The target is a DUF1488 domain-containing protein, and the sequence here may represent just one domain of it. Its binding site combines a largely nonpolar N-terminal helix, the loop after it, and neighbouring strands that carry several charged side chains.

Target sequence: MDVATLYEAARNAGLLTAVTVAGTTVQCAFRAPDETVLDGFALSRDYQIDYPASWLTLAVGDTVEVAGNTFQVRDVRAIGDGTERRASLTQL

Starting nanobody (VHH) sequence: QVQLVESGGGLVQPGGSLRLSCAASGFTFRQYAMNWVRQPPGKGLEWVSAINEDGSGTYYADSVEGRFTIIRDNDKKMVYLQMTSLKTEDTAVYYCARVNAQTLIRLLNGGPPEGQGTQVTVSS

Folding the sequences together gives this model.
């Protein structure tokens, strides 16, 4: 099952969050830094968004709006087979 | 210790009804959106339904919309799936899951469910 199809299931489940970039809104998997991870991984110190590469292109320095807050993209990396992206965000 | 225990499955004829239950313990239940996923025979997991933390938002796969109803009781730490107008294609092991977007994506991509599941068999 490709990454976009998995994200569509998450969208249909009401689990994605609207991310606005340059006036365009894309549904992404948003994670705040104080979220507890129950599988034993360390807590993340960054805001993050995960998304299919086919839905959104972000670069370091881009400004995004999420949940009424403004963030700047600090880092973008490929995860998995490269069709999924993770952007680390700094709150402005 | 996190536990999700599904129950209420069984054998039912097409057009019949069942109510599945999921008992949750070991975590702050009201802080999590809850989902039902199912695994048909010989297939991977597929998403069925979701309910947000306070129960005000409910969501359904197209294949079950209008036939299934997801309900939660935060005081009893329970999630239910009321199933009506059951079809043979609804035959599956049903699991409840507490997920965020990332964990649902990983679960549907072949991750193991947390509970044991409950078998629903719809057959003439």
């Amino acid at each position: 099952m490709d990454v976009a199809t998995l994200y569509e299931a998450a969208r249909n489940a009401g689990l994605l969050t609207a991310v606005t970039v340059a006036g365009t809104t894309v549904q992404c998997a948003f994670r705040a830094p104080d979220e507890t991870v129950l599988d034993g991984f360390a807590l993340s110190r960054d805001y993050q968004i995960d998304y299919p590469a086919s839905w959104l292109t972000l670069a370091v320095g881009d400004t995004v709006e999420v949940a009424g807050n403004t963030f700047q993209v600090r880092d973008v990396r490929a995860i998995g087979d490269g069709t999924e992206r993770r952007a680390s965000l700094t709150q402005l | 210790q996190v536990q999700l225990v599904e129950s209420g499955g069984g054998l039912v004829q097409p057009g019949g009804s069942l109510r599945l239950s999921c008992a949750a313990s070991g975590f702050t239940f009201r802080q999590y959106a809850m989902n039902w996923v199912r695994q048909p025979p010989g297939k991977g997991l597929e998403w069925v339904s979701a309910i947000n933390e306070d129960g005000s938002g409910t969501y359904y796969a197209d294949s079950v919309e209008g036939r299934f109803t997801i309900i939660r009781d935060n005081d009893k730490k329970m999630v239910y799936l009321q199933m009506t107008s059951l079809k043979t294609e609804d035959t599956a092991v049903y699991y409840c899951a507490r997920v965020n977007a990332q964990t649902l994506i990983r679960l549907l991509n072949g991750g193991p469910p947390e509970g044991q599941g409950t078998q629903v068999t719809v057959s003439s």

Residues are numbered sequentially along each chain, without an antibody numbering scheme. All structures and outcomes were computed, and none was measured.

In the starting model, binder Trp47, Ala50 and Tyr59 gathered around target Asn12, Ala13 and Gly14 at the end of the helix. From the binder's CDR3 loop, Ala101 and Leu104 met target Leu15, Ile105 and Asn109 lay along the helix, and Arg106 formed a salt bridge with target Glu84. Each candidate was made from, and compared with, the best design up to that point, called the parent.

## Candidate 1: Gln102Phe

Gln102Phe was predicted to be beneficial. The binder's glutamine had only grazed target Ala29, Arg31 and Asp50, whereas phenylalanine packed against these residues and Phe30. A flat ring probably covered the strand surface, including the nonpolar parts of its charged side chains, better than a flexible amide. This candidate became the parent.

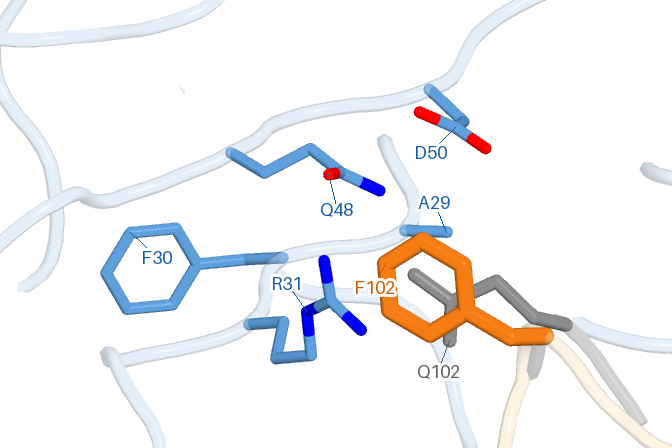
Gln102Phe beside target Ala29, Phe30, Arg31 and Asp50, with the old side chain in gray, the new one in orange and target residues in blue. These views use one predicted model apiece and draw its polar contacts as dashes; the discussion ignores those that don't recur across predictions.

## Candidate 2: Asn100Leu/Ala101Leu

With Asn100Leu/Ala101Leu, predicted binding was greatly reduced. In the parent, binder Asn100 brushed target Leu15, and Ala101 sat against Leu15 and Ala29. The candidate could not be placed reliably on the target. Leucine may have been too large for the alanine's space, but the two mutations' effects could not be separated, and neither was kept.

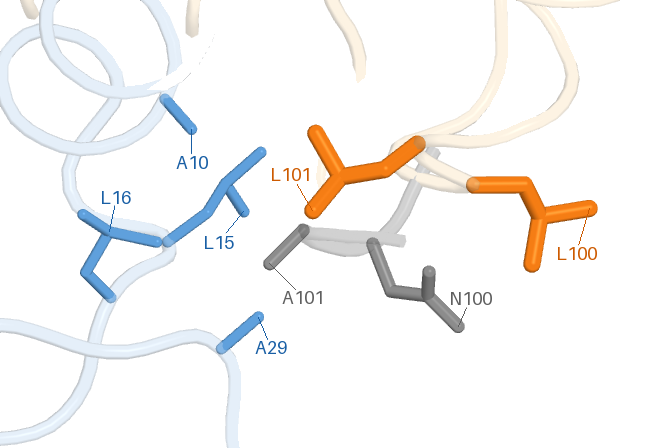
Asn100Leu/Ala101Leu laid onto the parent's pose, near target Ala10, Leu15, Leu16 and Ala29.

## Candidate 3: Phe102His

Phe102His was predicted to be strongly deleterious. Histidine still lay against target Ala29, Arg31 and Asp50 and added a hydrogen bond to Asp50, but it lost the contact with Phe30. The new bond apparently did not compensate for a smaller, more polar ring, which costs more to remove from water. The binder kept Phe102.

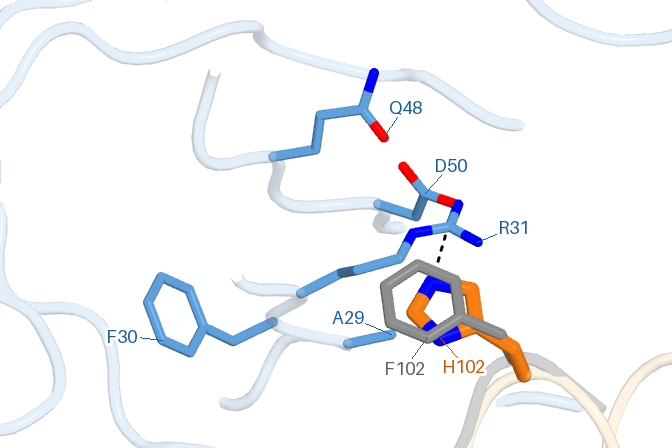
Phe102His with target Ala29, Phe30, Arg31 and Asp50.

## Candidate 4: Asn109Arg/Gly111Gln

Asn109Arg/Gly111Gln left predicted binding essentially unchanged. Arginine preserved the asparagine's contact with target Leu6 and added a salt bridge to Glu84, while binder Leu108 also settled against Leu6. Binder position 111 made no consistent target contact before or after. The added contacts did not explain the neutral result, and the parent was retained.

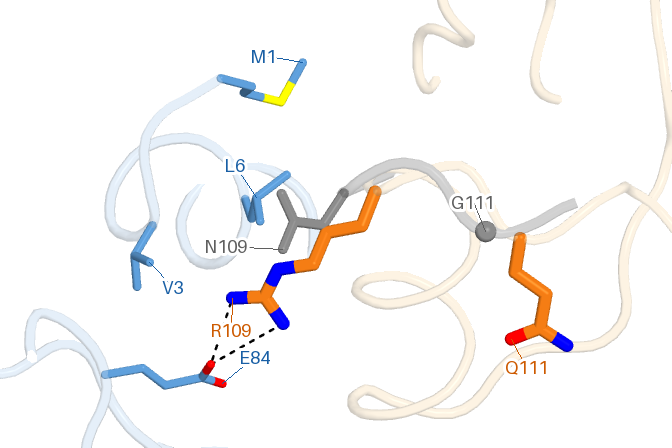
Asn109Arg/Gly111Gln with target Met1, Val3, Leu6 and Glu84.

## Candidate 5: Leu104Phe

Leu104Phe reduced predicted binding. The binder's leucine rested on target Ala10 and Leu15. Phenylalanine kept both contacts and reached Ala9, and binder Val99 packed more closely on target Leu15. The contacts alone did not account for the loss, although a rigid ring may fit between helix and loop less comfortably than leucine. Leu104 stayed.

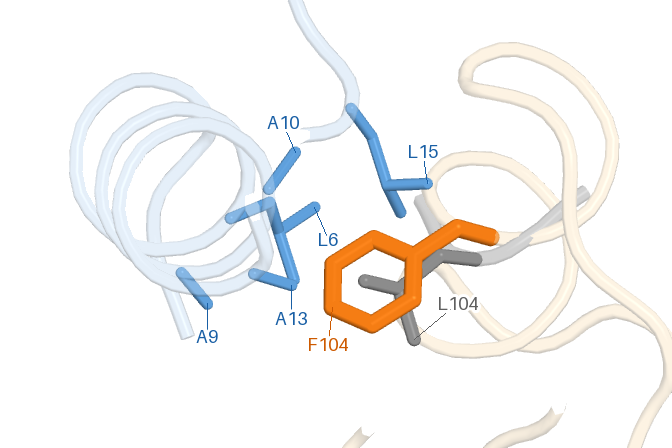
Leu104Phe among target Ala9, Ala10, Ala13 and Leu15.

## Candidate 6: Phe102Trp

Phe102Trp was predicted to be deleterious and was dropped. Where phenylalanine had spanned target Ala29, Phe30, Arg31 and Asp50, tryptophan packed only against Arg31. The larger ring system probably could not settle onto the same patch. Together with the histidine result, this suggested that the strands favored phenylalanine's particular size and nonpolar character over aromatic rings in general.

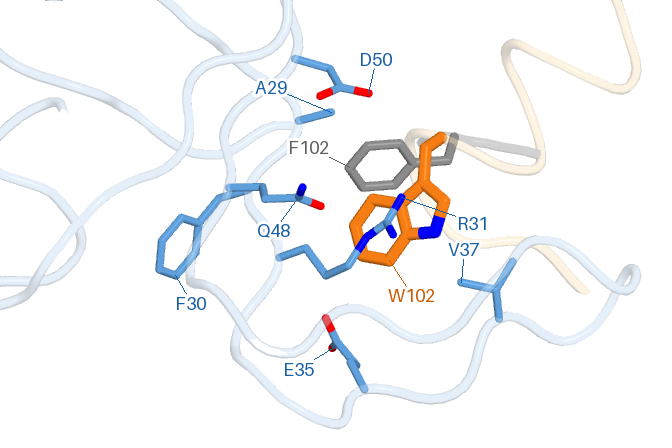
Phe102Trp with target Ala29, Phe30, Arg31, Gln48 and Asp50.

## Candidate 7: Ala101Thr

After Ala101Thr, predicted binding was sharply reduced. The binder's alanine had tucked its methyl group against target Leu15 and Ala29, and with threonine no dependable complex emerged. Threonine is only modestly larger, but it branches next to the backbone and carries a hydroxyl, both plausible liabilities in a tight nonpolar space. Ala101 was retained.

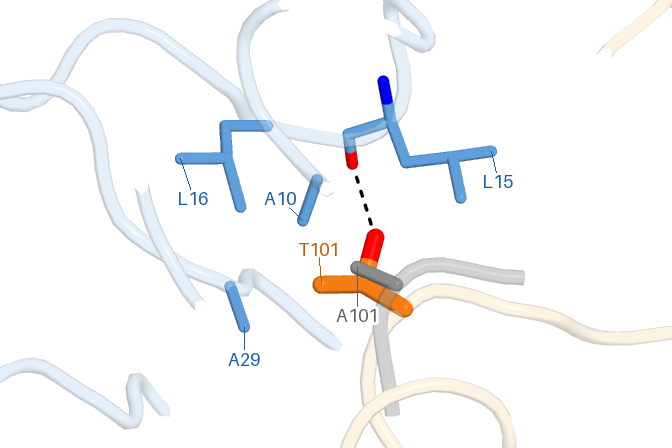
Ala101Thr near target Ala10, Leu15, Leu16 and Ala29.

## Candidate 8: Ile105Tyr

The mutation Ile105Tyr was predicted to be highly deleterious. Binder Ile105 had packed against target Leu6, Tyr7 and Ala10, which line one face of the helix. The tyrosine variant's position on the target was uncertain. A long ring with a polar tip was presumably a poor match for a surface that accommodated compact, branched isoleucine, and the parent stood.

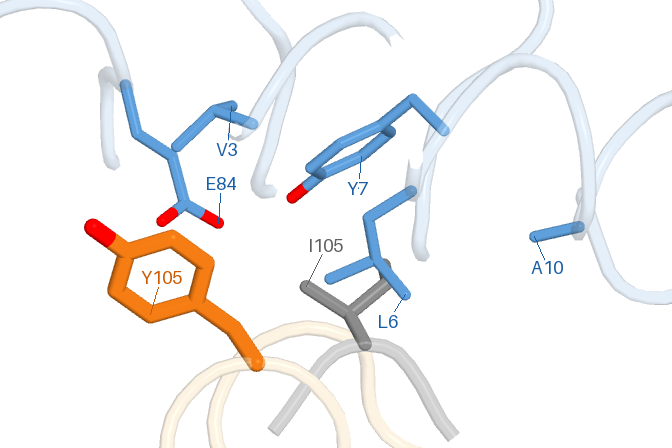
Ile105Tyr with target Leu6, Tyr7, Ala10 and Glu84.

## Candidate 9: Tyr59Phe

Tyr59Phe was predicted to be neutral. The binder's tyrosine lay over target Asn12, Ala13 and Gly14, and phenylalanine held on to Ala13 and Gly14. The hydroxyl and the Asn12 contact therefore seemed to contribute little, leaving the ring as the likely useful part. The mutation was not carried forward.

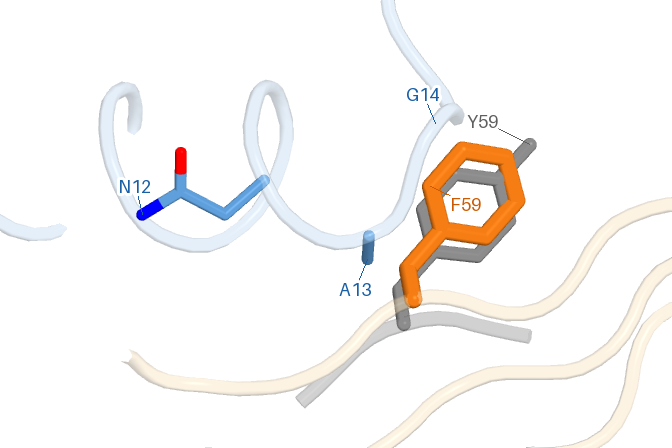
Tyr59Phe beside target Asn12, Ala13 and Gly14.

## Candidate 10: Ala101Trp/Leu108Val

Ala101Trp/Leu108Val greatly reduced predicted binding and was discarded. In the parent, binder Ala101 fitted against target Leu15 and Ala29, while Leu108 only skimmed Leu6 and Ala9. The candidate had no trustworthy binding geometry. Crowding by tryptophan would agree with the threonine result at position 101, although a cost from the valine could not be excluded.

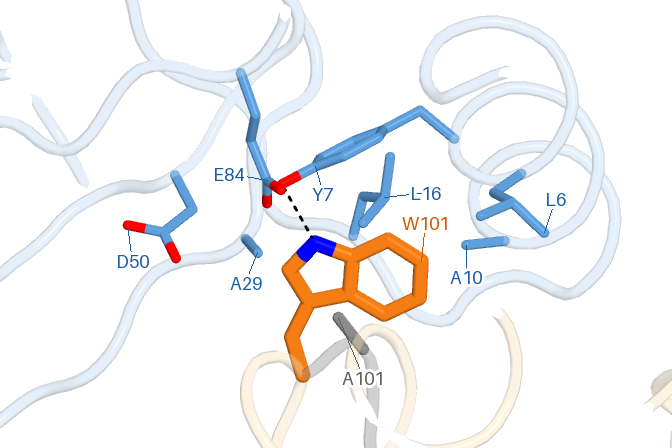
Ala101Trp with target Leu6, Tyr7, Ala10, Leu16 and Ala29.

## Candidate 11: Val99Tyr

Val99Tyr was predicted to be strongly deleterious. Binder Val99 made only glancing contact with target Leu15, yet its replacement left the complex poorly defined. So slight a contact hardly explained the loss. The valine lies at the base of CDR3 and may help support the loop's shape. It remained in place.

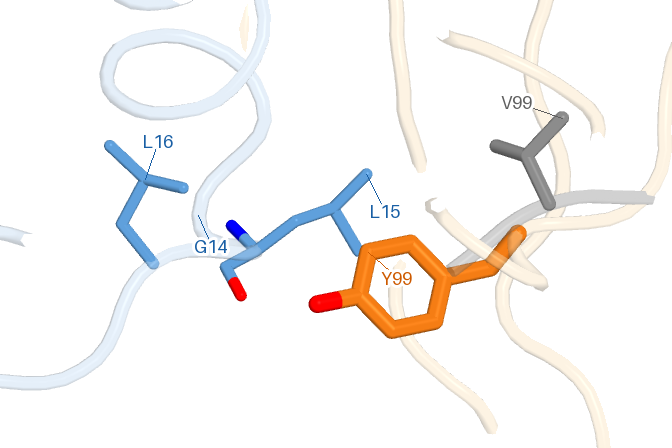
Val99Tyr superimposed on the parent's pose, near target Gly14, Leu15 and Leu16.

## Candidate 12: Tyr59Lys

With Tyr59Lys, predicted binding was reduced. Lysine reached target Asn12, Ala13 and Gly14 just as tyrosine had, so the identity of its partners did not explain the difference. Since phenylalanine had been tolerated, a broad ring probably covered the helix end better than a flexible, charged chain. The binder kept Tyr59.

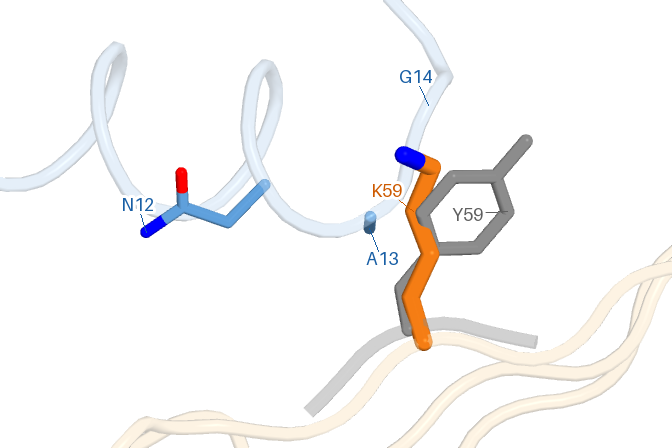
Tyr59Lys beside target Asn12, Ala13 and Gly14.

## Candidate 13: Ala101Glu/Arg106Asn

The pair Ala101Glu/Arg106Asn was predicted to be severely deleterious. In the parent, binder Ala101 touched target Leu15 and Ala29, and binder Arg106 paired with target Glu84 while lying near the like charge of target Arg86. No reliable complex was obtained. Placing a carboxylate against nonpolar residues and giving up a salt bridge could each have contributed. Neither mutation was adopted.

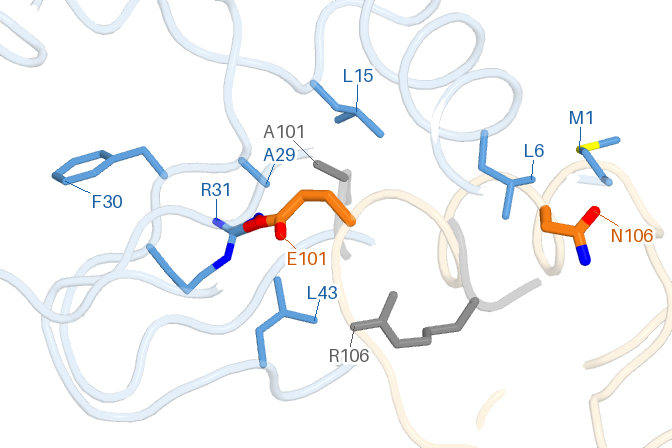
Ala101Glu/Arg106Asn with target Leu6, Leu15, Ala29, Phe30 and Arg31.

## Candidate 14: Tyr59Phe/Val99Gln

Tyr59Phe/Val99Gln sharply reduced predicted binding. Binder Tyr59 had covered target Asn12 through Gly14, and Val99 had lightly touched Leu15, but the candidate's placement was too uncertain to assign contacts. Because Tyr59Phe alone was neutral, the polar glutamine was the likelier cause, consistent with a structural role for valine. The parent was retained.

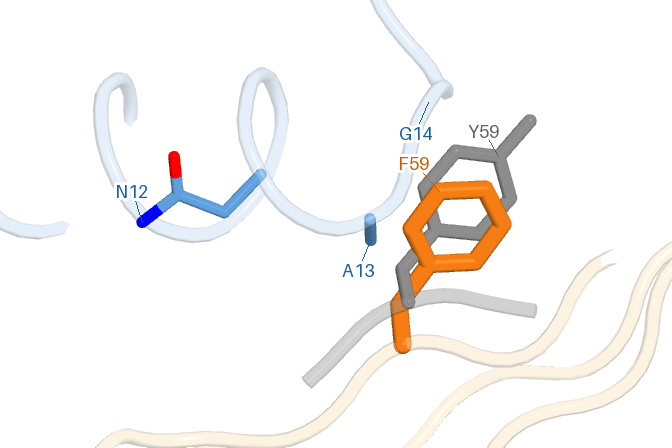
The Tyr59Phe mutation of this pair, with target Asn12, Ala13 and Gly14.

## Candidate 15: Asn109Arg

With Asn109Arg, predicted binding was greatly improved. Like asparagine, the binder's arginine packed against target Leu6, and it also formed a salt bridge with Glu84. Its long aliphatic stem and charged tip appeared well suited to a nonpolar patch bordered by an acid.

Candidate 4 had made the same bridge and differed only by Gly111Gln, which thus appeared to cancel the gain. Binder position 111 had no steady contact with the target, so glycine may matter for the loop's conformation. The Asn109Arg candidate became the parent.

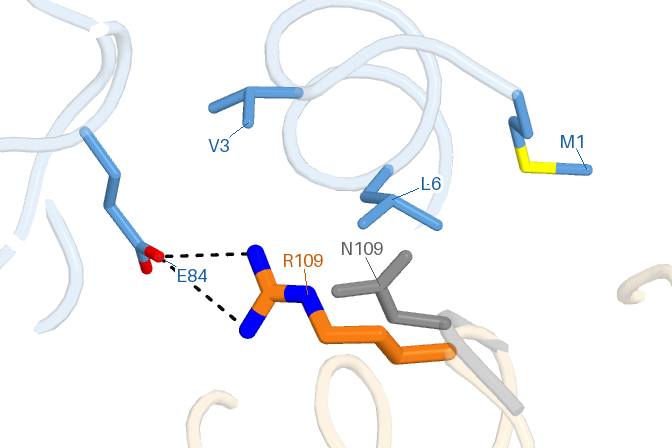
Asn109Arg with target Met1, Val3, Leu6 and Glu84.

## Candidate 16: Ala101Ile/Ile105Met

Ala101Ile/Ile105Met was predicted to be highly deleterious and was set aside. It altered both the binder alanine facing target Leu15 and Ala29 and the isoleucine facing Leu6, Tyr7 and Ala10, and no convincing bound arrangement remained. Both replacements were nonpolar, which pointed to size or shape as the problem without showing which position mattered more.

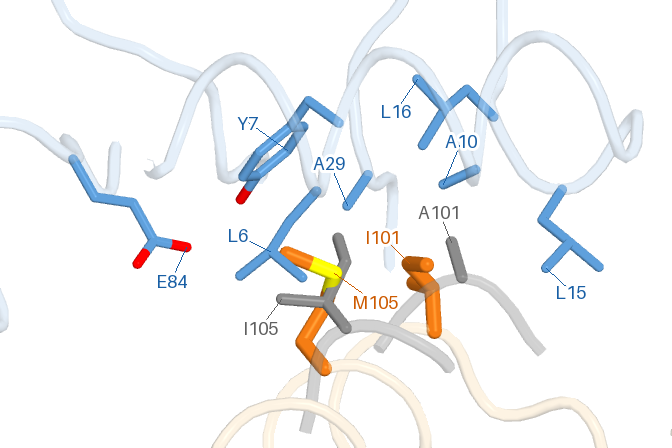
Ala101Ile/Ile105Met with target Leu6, Tyr7, Ala10, Leu15 and Ala29.

## Candidate 17: Ile105Met

Ile105Met on its own greatly reduced predicted binding. Methionine met target Leu6, Tyr7 and Ala10, as isoleucine had, so the contacts offered no clear explanation. Taken with the tyrosine result, the loss suggested a preference for isoleucine's compact, branched shape, which flexible methionine would not reproduce. The binder kept Ile105.

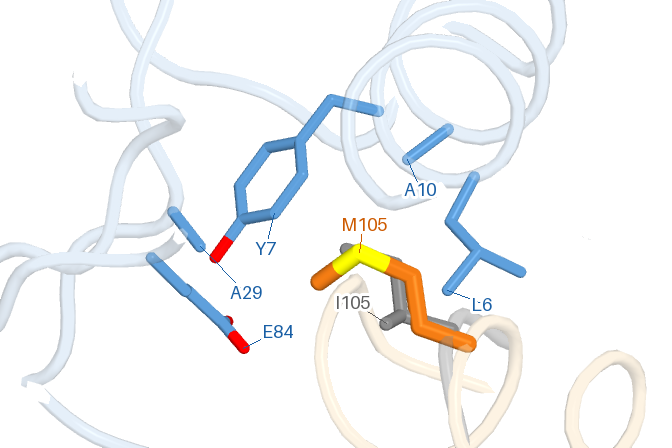
Ile105Met beside target Leu6, Tyr7 and Ala10.

## Candidate 18: Tyr59Leu/Asn100Tyr

Tyr59Leu/Asn100Tyr was predicted to be strongly deleterious. In the parent, binder Tyr59 covered target Asn12 through Gly14, and Asn100 just reached Leu15. The candidate had no well-defined position on the target. Removing the ring at 59 or adding bulk at 100 might have been responsible, but neither was tested alone. The parent stood.

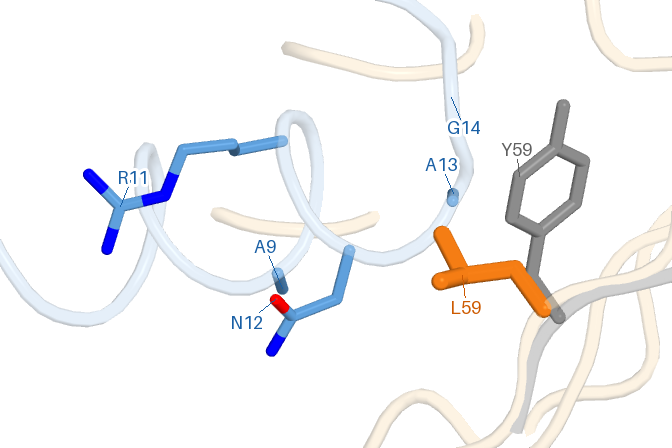
Tyr59Leu laid onto the parent's pose, near target Asn12, Ala13 and Gly14.

## Candidate 19: Ala33Thr/Gly57Thr

Ala33Thr/Gly57Thr improved predicted binding. Neither binder position had made steady contact with the target in the parent. Afterwards Thr33, in CDR1, brushed target Leu15, while Thr57, in CDR2, still had no consistent partner. This small change did little to explain the gain, which might have come from better support of the binder's loops. Neither mutation could be credited separately, and both were kept.

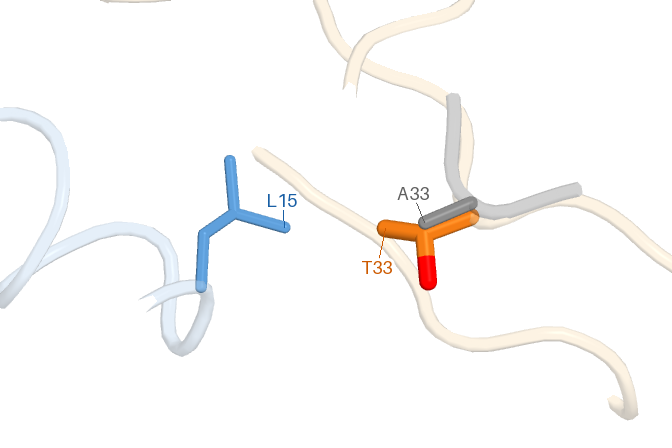
Ala33Thr beside target Leu15.

## The resulting design and the target's preferences

Candidate 19 was the best design overall. It carried Ala33Thr/Gly57Thr/Gln102Phe/Asn109Arg, and its predicted binding was greatly improved over the start, with a confidently modelled interface.

Final sequence: QVQLVESGGGLVQPGGSLRLSCAASGFTFRQYTMNWVRQPPGKGLEWVSAINEDGSTTYYADSVEGRFTIIRDNDKKMVYLQMTSLKTEDTAVYYCARVNAFTLIRLLRGGPPEGQGTQVTVSS

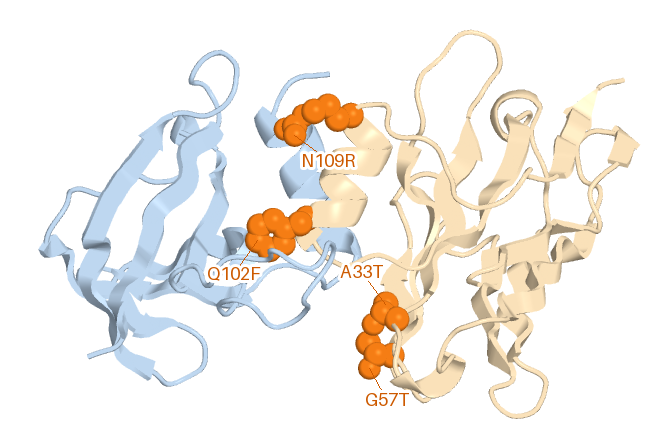
The final complex, with the target in pale blue, the binder in pale orange and the side chains that differ from the start as orange spheres.

The predictions favor a closely fitted, mostly nonpolar CDR3. Binder position 101 is best left as alanine against target Leu15 and Ala29, and phenylalanine at 102 suits the strand patch of Ala29, Phe30, Arg31 and Asp50. Branched aliphatic side chains suit the helix, with leucine at 104 on target Ala10 and Leu15, and isoleucine at 105 on Leu6, Tyr7 and Ala10.

Around this core, the models favor arginine at binder 109, which lies on target Leu6 and pairs with Glu84. The starting salt bridge from binder Arg106 was no longer among the final design's main contacts. At the helix end, tyrosine or phenylalanine at binder 59 works alongside Trp47 and Ala50. Binder Val99, Gly111 and the Thr33/Thr57 pair are also favored despite little or no target contact.

The predictions argue against enlarging binder Ala101, putting rings at 99, 104 or 105, and substituting histidine or tryptophan at 102, methionine at 105 or lysine at 59. On this target, side-chain shape appears to matter more than simply adding bulk or contacts.